# Nanobody variants against bacterial small ribosomal subunit protein bS6

Target, bS6: MAKVTANYEVVYIVDPAQGEESIAAMVAKFKALAEQHGSAVEVEEWGARKLAYPINYKNDGYYVLMTFTSGPEFPKELDRVLGITEGVMRSMIVCKGE

Starting nanobody, numbered sequentially along the chain: EVQLLESGGGEVQPGGSLRLSCAASGFTFSHYIMSWYRQAPGKQREWVSTIDHRGNTEYAESVKGRFTISRDNAKNTLYLQMSSLRAEDTAVYYCAKLDYGRDLGELGVPEYWGQGTLVTVKP

This is the structural model for those sequences.
């Protein structure tokens, strides 16, 4: 009966040059996507921070943490969408339960 | 347990080439961002190159055009192809697994390292 669900965390880094409105729209978009495919969605914006290493010659990124509960297929789709979204510099998704 | 084991170091003449390998175990290698760092004698460890889980790469300016980072997710192995080696490339090279947490963005410091492999470029 039970579908396997797990707790996930995603950190994604957005180019701050996109502007506040664009960043807010992006954050809202990914939150809504997680709400469609999972539950217990929470977003924590870490804000602009210095990167540990440059990405595309940029030294700053806007960090967003989102946590959610879902089956295993949504993190794969989320990773794919993050990878093709203009303005997302990097992302990483981990399963909190390992 | 996370384990990272570097190999492929050795002595080489200036202008020569070496390929470093890092065998990874204890985690789902294909999901993680991986980096190479190096430490010359008497110096602090410095970042060399990073490759993310999608294959996107970044390089320190000092190695750009000479070094190529790659990964083989089927073999859980990270590589660094080094060419046009110079005396200043002499260092112990470390494979690093990048993790994130609520505080990692600002610090960006890898939590897990290998034991290193020595590269010596003879004068």
């Amino acid at each position: 009966m039970a579908k396997v669900t797990a707790n996930y965390e995603v950190v994604y880094i957005v180019d701050p040059a996109q502007g506040e409105e664009s960043i807010a729209a992006m954050v809202a978009k990914f939150k809504a996507l997680a709400e469609q495919h999972g539950s217990a969605v929470e977003v924590e914006e870490w804000g602009a921070r210095k990167l540990a290493y440059p990405i595309n010659y940029k030294n700053d990124g806007y960090y967003v943490l989102m946590t959610f509960t879902s089956g295993p297929e949504f993190p794969k789709e989320l990773d794919r969408v993050l990878g093709i979204t203009e303005g997302v510099m990097r992302s990483m998704i981990v399963c909190k339960g390992e | 347990e996370v384990q990272l084991l570097e190999s492929g170091g050795g002595e080489v003449q200036p202008g020569g080439s070496l390929r470093l390998s890092c065998a990874a175990s204890g985690f789902t290698f294909s999901h993680y961002i991986m980096s190479w760092y190096r430490q010359a004698p008497g110096k602090q460890r410095e970042w060399v190159s990073t490759i993310d889980h999608r294959g996107n790469t970044e390089y320190a300016e000092s190695v750009k055009g000479r070094f190529t980072i790659s990964r083989d997710n089927a073999k859980n192995t990270l590589y660094l192809q080094m060419s046009s080696l110079r005396a200043e490339d002499t260092a112990v090279y470390y494979c690093a697994k990048l993790d994130y947490g609520r505080d990692l963005g600002e610090l960006g410091v890898p939590e897990y390292w290998g034991q290193g492999t020595l590269v010596t470029v003879k004068p």

All structures and outcomes here are computed predictions, untested by experiment.

## 1. His31Ser + Leu107Tyr + Pro110Arg

Predicted affinity for His31Ser + Leu107Tyr + Pro110Arg shows a large improvement over the starting design. Ser31 in CDR1 grazes target Met92 and Ile93. In CDR3, position 107 trades a light touch on target Ala52 for one on Arg49, and position 110 still lacks steady contact. Binder Tyr100 shifts from target Glu9 and Val94 to Trp46 and Tyr63. This aromatic packing may explain the gain, but no swap can be credited alone. The mutant becomes the incumbent.

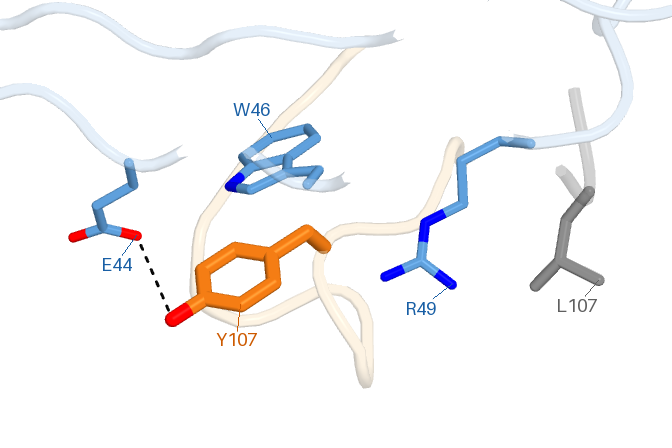
Leu107Tyr near target Glu44, Trp46 and Arg49 (blue), with the old side chain (gray) overlaid on the pose of the new (orange). Dashes in these pictures mark polar contacts in a single prediction; some don't hold up in repeat predictions, and the text doesn't count them.

## 2. His53Tyr

Introducing His53Tyr into the binder sharply decreases its predicted affinity. In CDR2, tyrosine keeps histidine's hydrogen bond and packing with target Asp79, adds packing against Met92 and Ile93, and bonds to the Ile93 backbone. Binder Glu58 loses its packing against target Tyr53, but the contacts do not readily explain so large a decline.

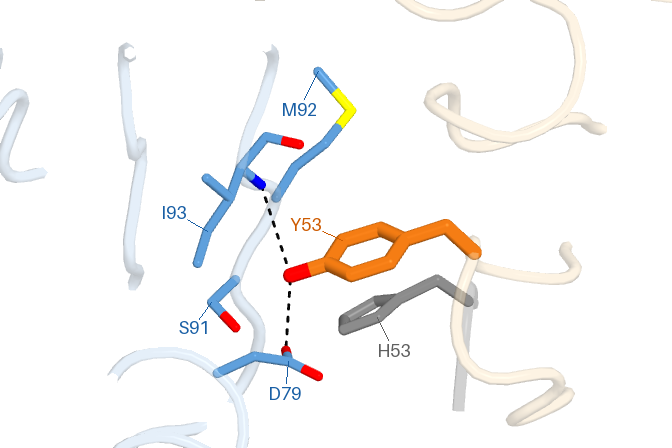
His53Tyr beside target Asp79, Ser91, Met92 and Ile93.

## 3. Arg54Met + Tyr100Arg + Arg102Leu

Arg54Met + Tyr100Arg + Arg102Leu is flagged for a large predicted affinity loss. Methionine in CDR2 forfeits Arg54's salt bridge to target Asp79 and its hydrogen bonds to Ser91 and the Asp79 backbone. In CDR3, Arg100 only skims the hydrophobic patch that tyrosine covered, while Leu102 exchanges a salt bridge with target Glu44 for packing against Trp46. Any of these changes could contribute.

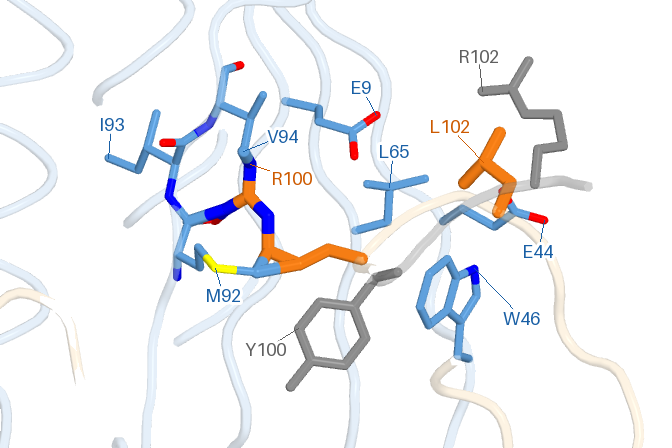
Tyr100Arg and Arg102Leu near target Glu9, Glu44, Trp46 and Met92.

## 4. Asp52Glu + Arg54Asn + Glu58Ile

Asp52Glu + Arg54Asn + Glu58Ile seems to diminish modelled affinity greatly. In the incumbent's CDR2, Asp52 and Glu58 both pair with target Arg90, and binder Arg54 pairs with target Asp79. The mutant cannot be placed reliably on the target, so disruption of this charge network is only an inferred cause.

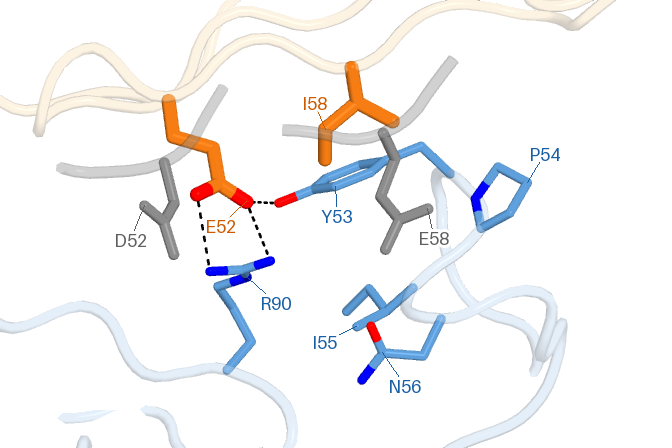
Glu58Ile and Asp52Glu with target Tyr53, Ile55, Asn56 and Arg90.

## 5. Asp52Thr + Arg102Thr + Glu111Leu

Checked computationally, Asp52Thr + Arg102Thr + Glu111Leu looks like a downgrade. Thr52 still rests against target Arg90 and Thr102 meets target Trp46, but these neutral side chains lose the salt bridges to Arg90 and Glu44. Leu111 in CDR3 gives up a faint contact with target Ala52. The lost charge pairs plausibly outweigh a new backbone hydrogen bond from binder Gly105 to target Arg49.

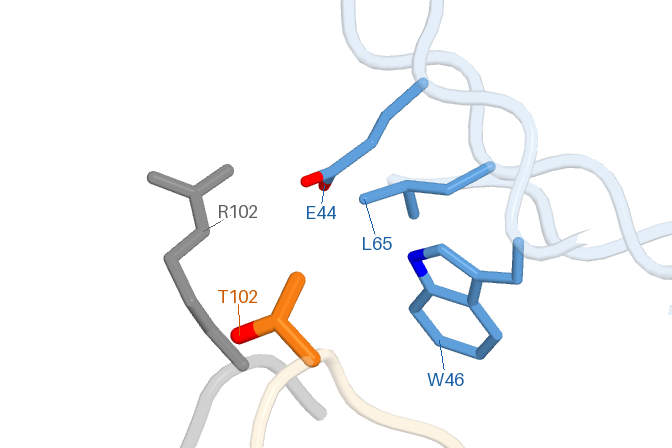
Arg102Thr near target Glu44, Trp46 and Leu65.

## 6. Ile33Leu + Glu58Arg + Tyr107Phe

Predicted affinity for Ile33Leu + Glu58Arg + Tyr107Phe shows a steep decline from the incumbent. Beforehand, Ile33 in CDR1 lies against target Met92, Glu58 pairs with target Arg90, and Tyr107 brushes target Arg49. No dependable pose emerges afterwards. Repulsion between the new arginine and target Arg90 is plausible, but the other swaps may contribute.

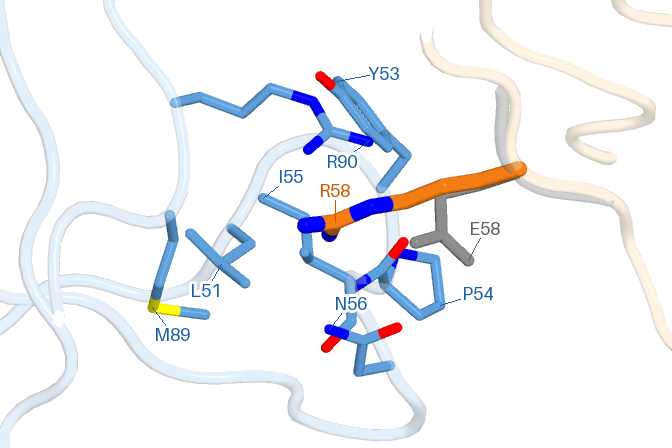
Glu58Arg overlaid on the incumbent's pose, near target Tyr53, Asn56 and Arg90.

## 7. Tyr100Ile

Introducing Tyr100Ile decreases the binder's computed affinity. Tyrosine spans target Val11, Ile13, Trp46, Tyr63 and Met92, whereas isoleucine no longer reaches Ile13 or Tyr63. Binder Tyr107 gains packing and a backbone hydrogen bond with target Arg49, apparently without compensating. Hydrophobicity alone seems insufficient on this broad patch.

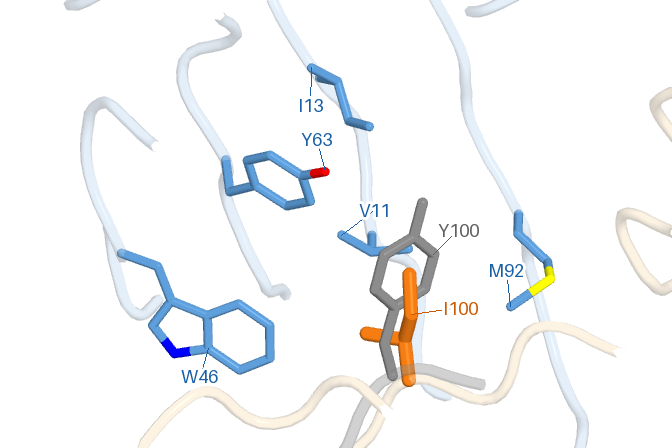
Tyr100Ile with target Val11, Ile13, Trp46, Tyr63 and Met92.

## 8. Glu58Ile

Glu58Ile is flagged for a predicted affinity loss. Isoleucine retains packing against target Tyr53 but loses Ile55, the hydrogen bond to the Asn56 backbone and the salt bridge to Arg90. Glutamate probably suits this site because its carbon chain lies along the target loop while its carboxylate serves polar partners.

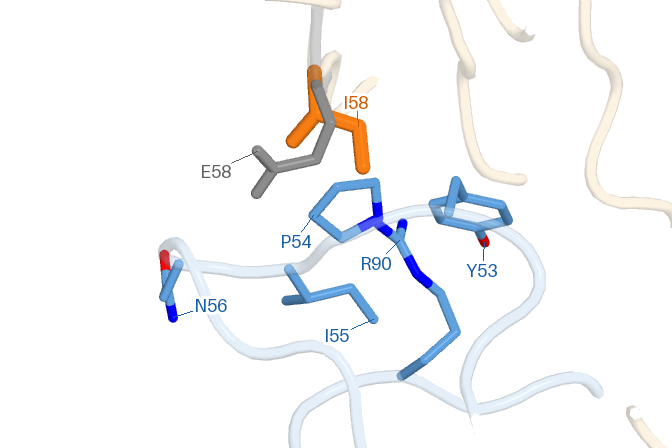
Glu58Ile beside target Tyr53, Ile55, Asn56 and Arg90.

## 9. His53Asn + Arg54Ser + Glu58Leu

His53Asn + Arg54Ser + Glu58Leu appears to diminish predicted affinity severely. The swaps replace the histidine and arginine that hold target Asp79, along with the glutamate that links target Asn56 and Arg90. The mutant's placement is too uncertain to assign contacts, but weakening both polar anchors together could account for the result.

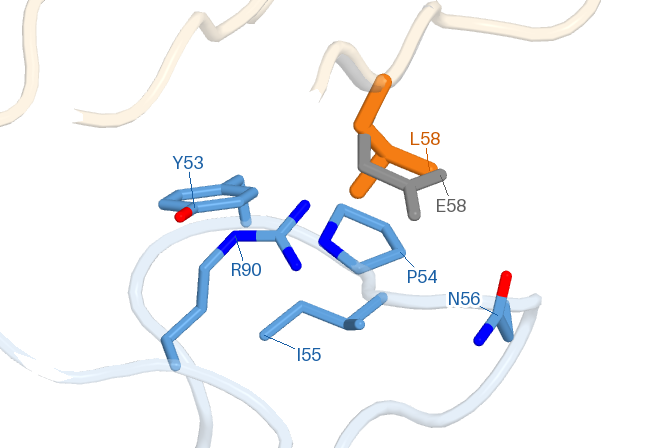
Glu58Leu overlaid on the incumbent's pose, near target Tyr53, Asn56 and Arg90.

## 10. Glu111Tyr

Checked in silico, Glu111Tyr looks like a binder upgrade. Glutamate at this CDR3 position only grazes target Ala52, and tyrosine lightly touches both Ala52 and Tyr53. A neutral aromatic residue may suit the edge of this loop better than a charge, although such faint contacts explain little. The swap is carried forward in the new incumbent.

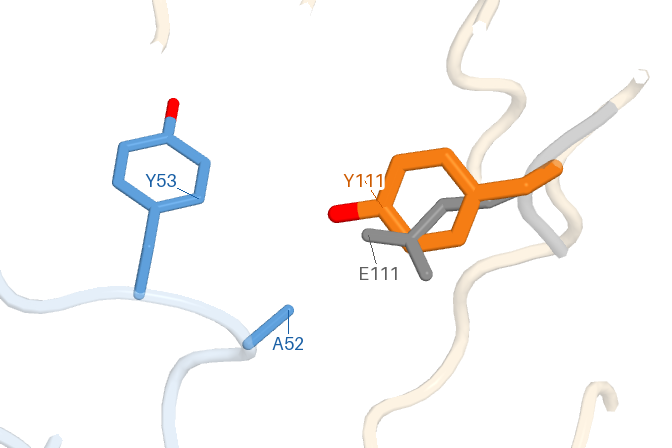
Glu111Tyr beside target Ala52 and Tyr53.

## 11. Ile33Trp + Thr50Tyr + Arg54Lys

Computed affinity for Ile33Trp + Thr50Tyr + Arg54Lys falls far below the incumbent's. Ile33 and Thr50 originally sit against target Met92 and Tyr53, respectively, while Arg54 engages target Asp79 and Ser91. The mutant yields no trustworthy pose. Bulky rings may crowd sites that fit compact side chains, though their effect cannot be separated from the lysine's.

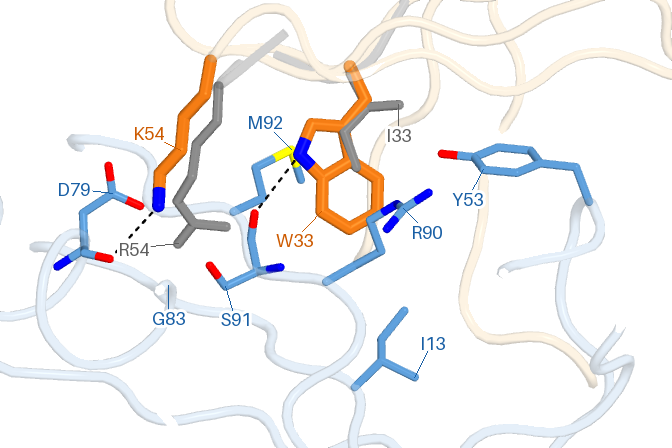
Ile33Trp and Arg54Lys with target Tyr53, Asp79, Ser91 and Met92.

## 12. Tyr100His

Introducing Tyr100His lowers the binder's expected affinity. Histidine preserves packing with target Val11, Trp46 and Tyr63 but loses Ile13 and Met92. Its smaller, more polar ring probably covers the hydrophobic surface less well, suggesting that aromatic character alone is also insufficient.

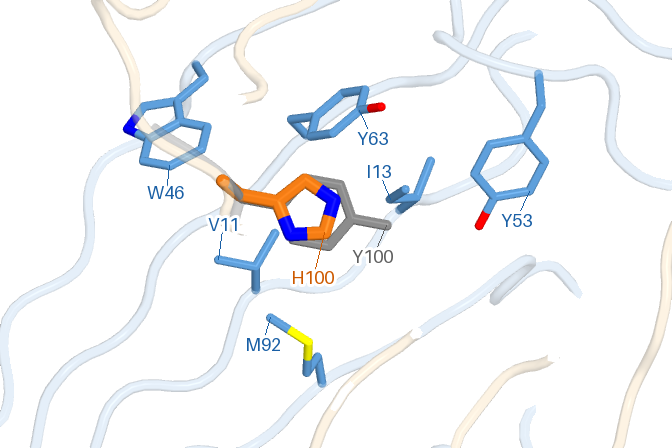
Tyr100His with target Val11, Ile13, Trp46, Tyr63 and Met92.

## 13. Tyr100Met

Tyr100Met is flagged for a loss of modelled affinity. Methionine keeps target Val11 and Met92 but misses Ile13, Trp46 and Tyr63. Neighbouring CDR3 contacts also rearrange, with binder Arg102 shifting from target Trp46 to Leu65. As with isoleucine and histidine, incomplete coverage of the patch is a likely cause.

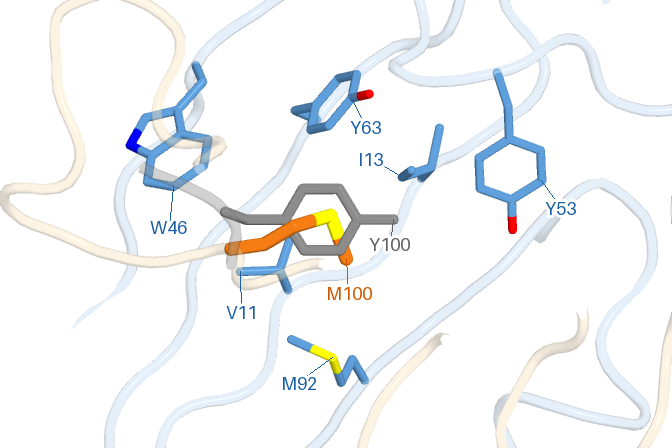
Tyr100Met with target Val11, Ile13, Trp46, Tyr63 and Met92.

## 14. Glu58Leu

Glu58Leu seems to diminish computed affinity. Leucine lies against target Tyr53 and Ile55, but the Pro54 contact, Asn56 backbone hydrogen bond and Arg90 salt bridge disappear. Binder Val109 also leaves target Ala52. Together with Glu58Ile, this suggests that hydrophobic packing cannot replace the carboxylate.

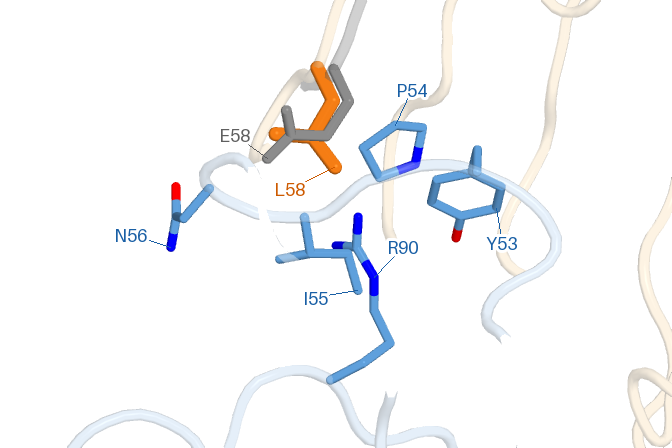
Glu58Leu beside target Tyr53, Pro54, Ile55, Asn56 and Arg90.

## 15. Tyr32Trp

Checked computationally, Tyr32Trp looks like a major downgrade. Both rings pack from CDR1 against target Met92 and Val94, and binder Leu98 gains contact with target Tyr53. The larger indole may fit less comfortably, but the contacts leave the decline unexplained.

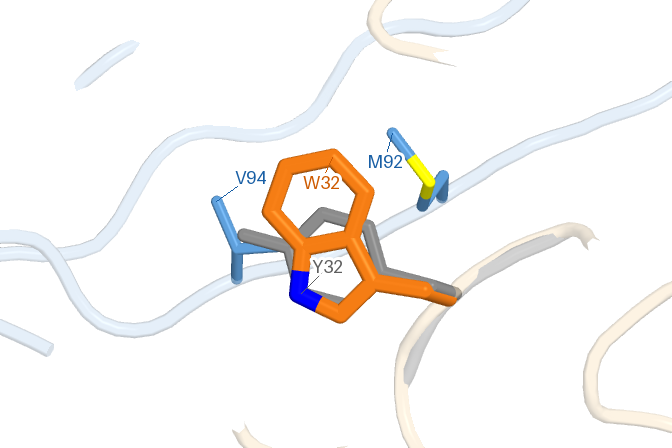
Tyr32Trp against target Met92 and Val94.

## 16. Arg54Lys + Gly101Arg + Tyr107Leu

Predicted affinity for Arg54Lys + Gly101Arg + Tyr107Leu shows a decline from the incumbent. Lys54 preserves the salt bridge and backbone hydrogen bond with target Asp79 but loses Ser91, which arginine's branched tip also reaches. Arg101 in CDR3, like glycine, only skims target Trp46 and Arg49. Leu107 keeps target Lys50 and Ala52 but loses Leu51. Either lost contact may matter, though no swap is isolated.

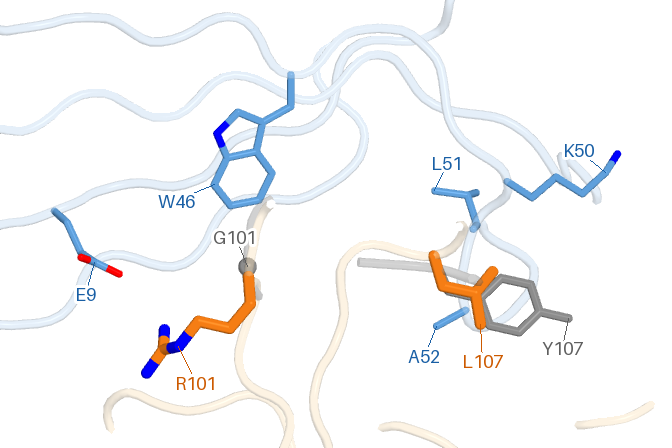
Tyr107Leu and Gly101Arg near target Trp46, Lys50, Leu51 and Ala52.

## Best design and target preferences

The best design carries His31Ser + Leu107Tyr + Pro110Arg + Glu111Tyr and is predicted to bind far better than the starting nanobody, with a confidently modelled interface.

Final sequence: EVQLLESGGGEVQPGGSLRLSCAASGFTFSSYIMSWYRQAPGKQREWVSTIDHRGNTEYAESVKGRFTISRDNAKNTLYLQMSSLRAEDTAVYYCAKLDYGRDLGEYGVRYYWGQGTLVTVKP

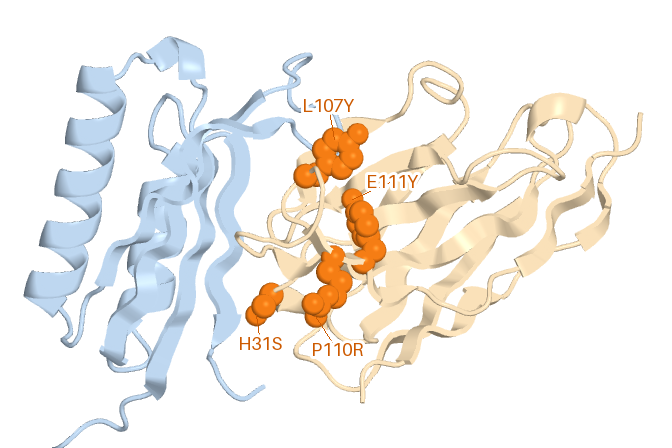
The final complex, with the target pale blue, the binder pale orange and the swapped side chains as orange spheres.

The predictions favor a CDR2 that complements the target's charges. Acidic residues at binder positions 52 and 58 pair with target Arg90, while binder His53 and Arg54 engage target Asp79 and Ser91. In CDR3, Arg102 adds a salt bridge to target Glu44.

For packing, they favor tyrosine at binder position 100, spanning target Val11, Ile13, Trp46, Tyr63 and Met92. Binder Tyr32 and Ile33 also cover target Met92, and binder Trp47 and Thr50 meet target Tyr53. The gains come from initially peripheral positions, including 107 and 111, where tyrosines end up beside target Ala52.

The predictions argue against hydrophobic replacements for binder Glu58, smaller side chains at 100 and larger rings at 32 or 53. Less directly, because those swaps occur only in combinations, they also disfavor removing the charges at 52, 54 and 102 or adding bulk at 33 and 50.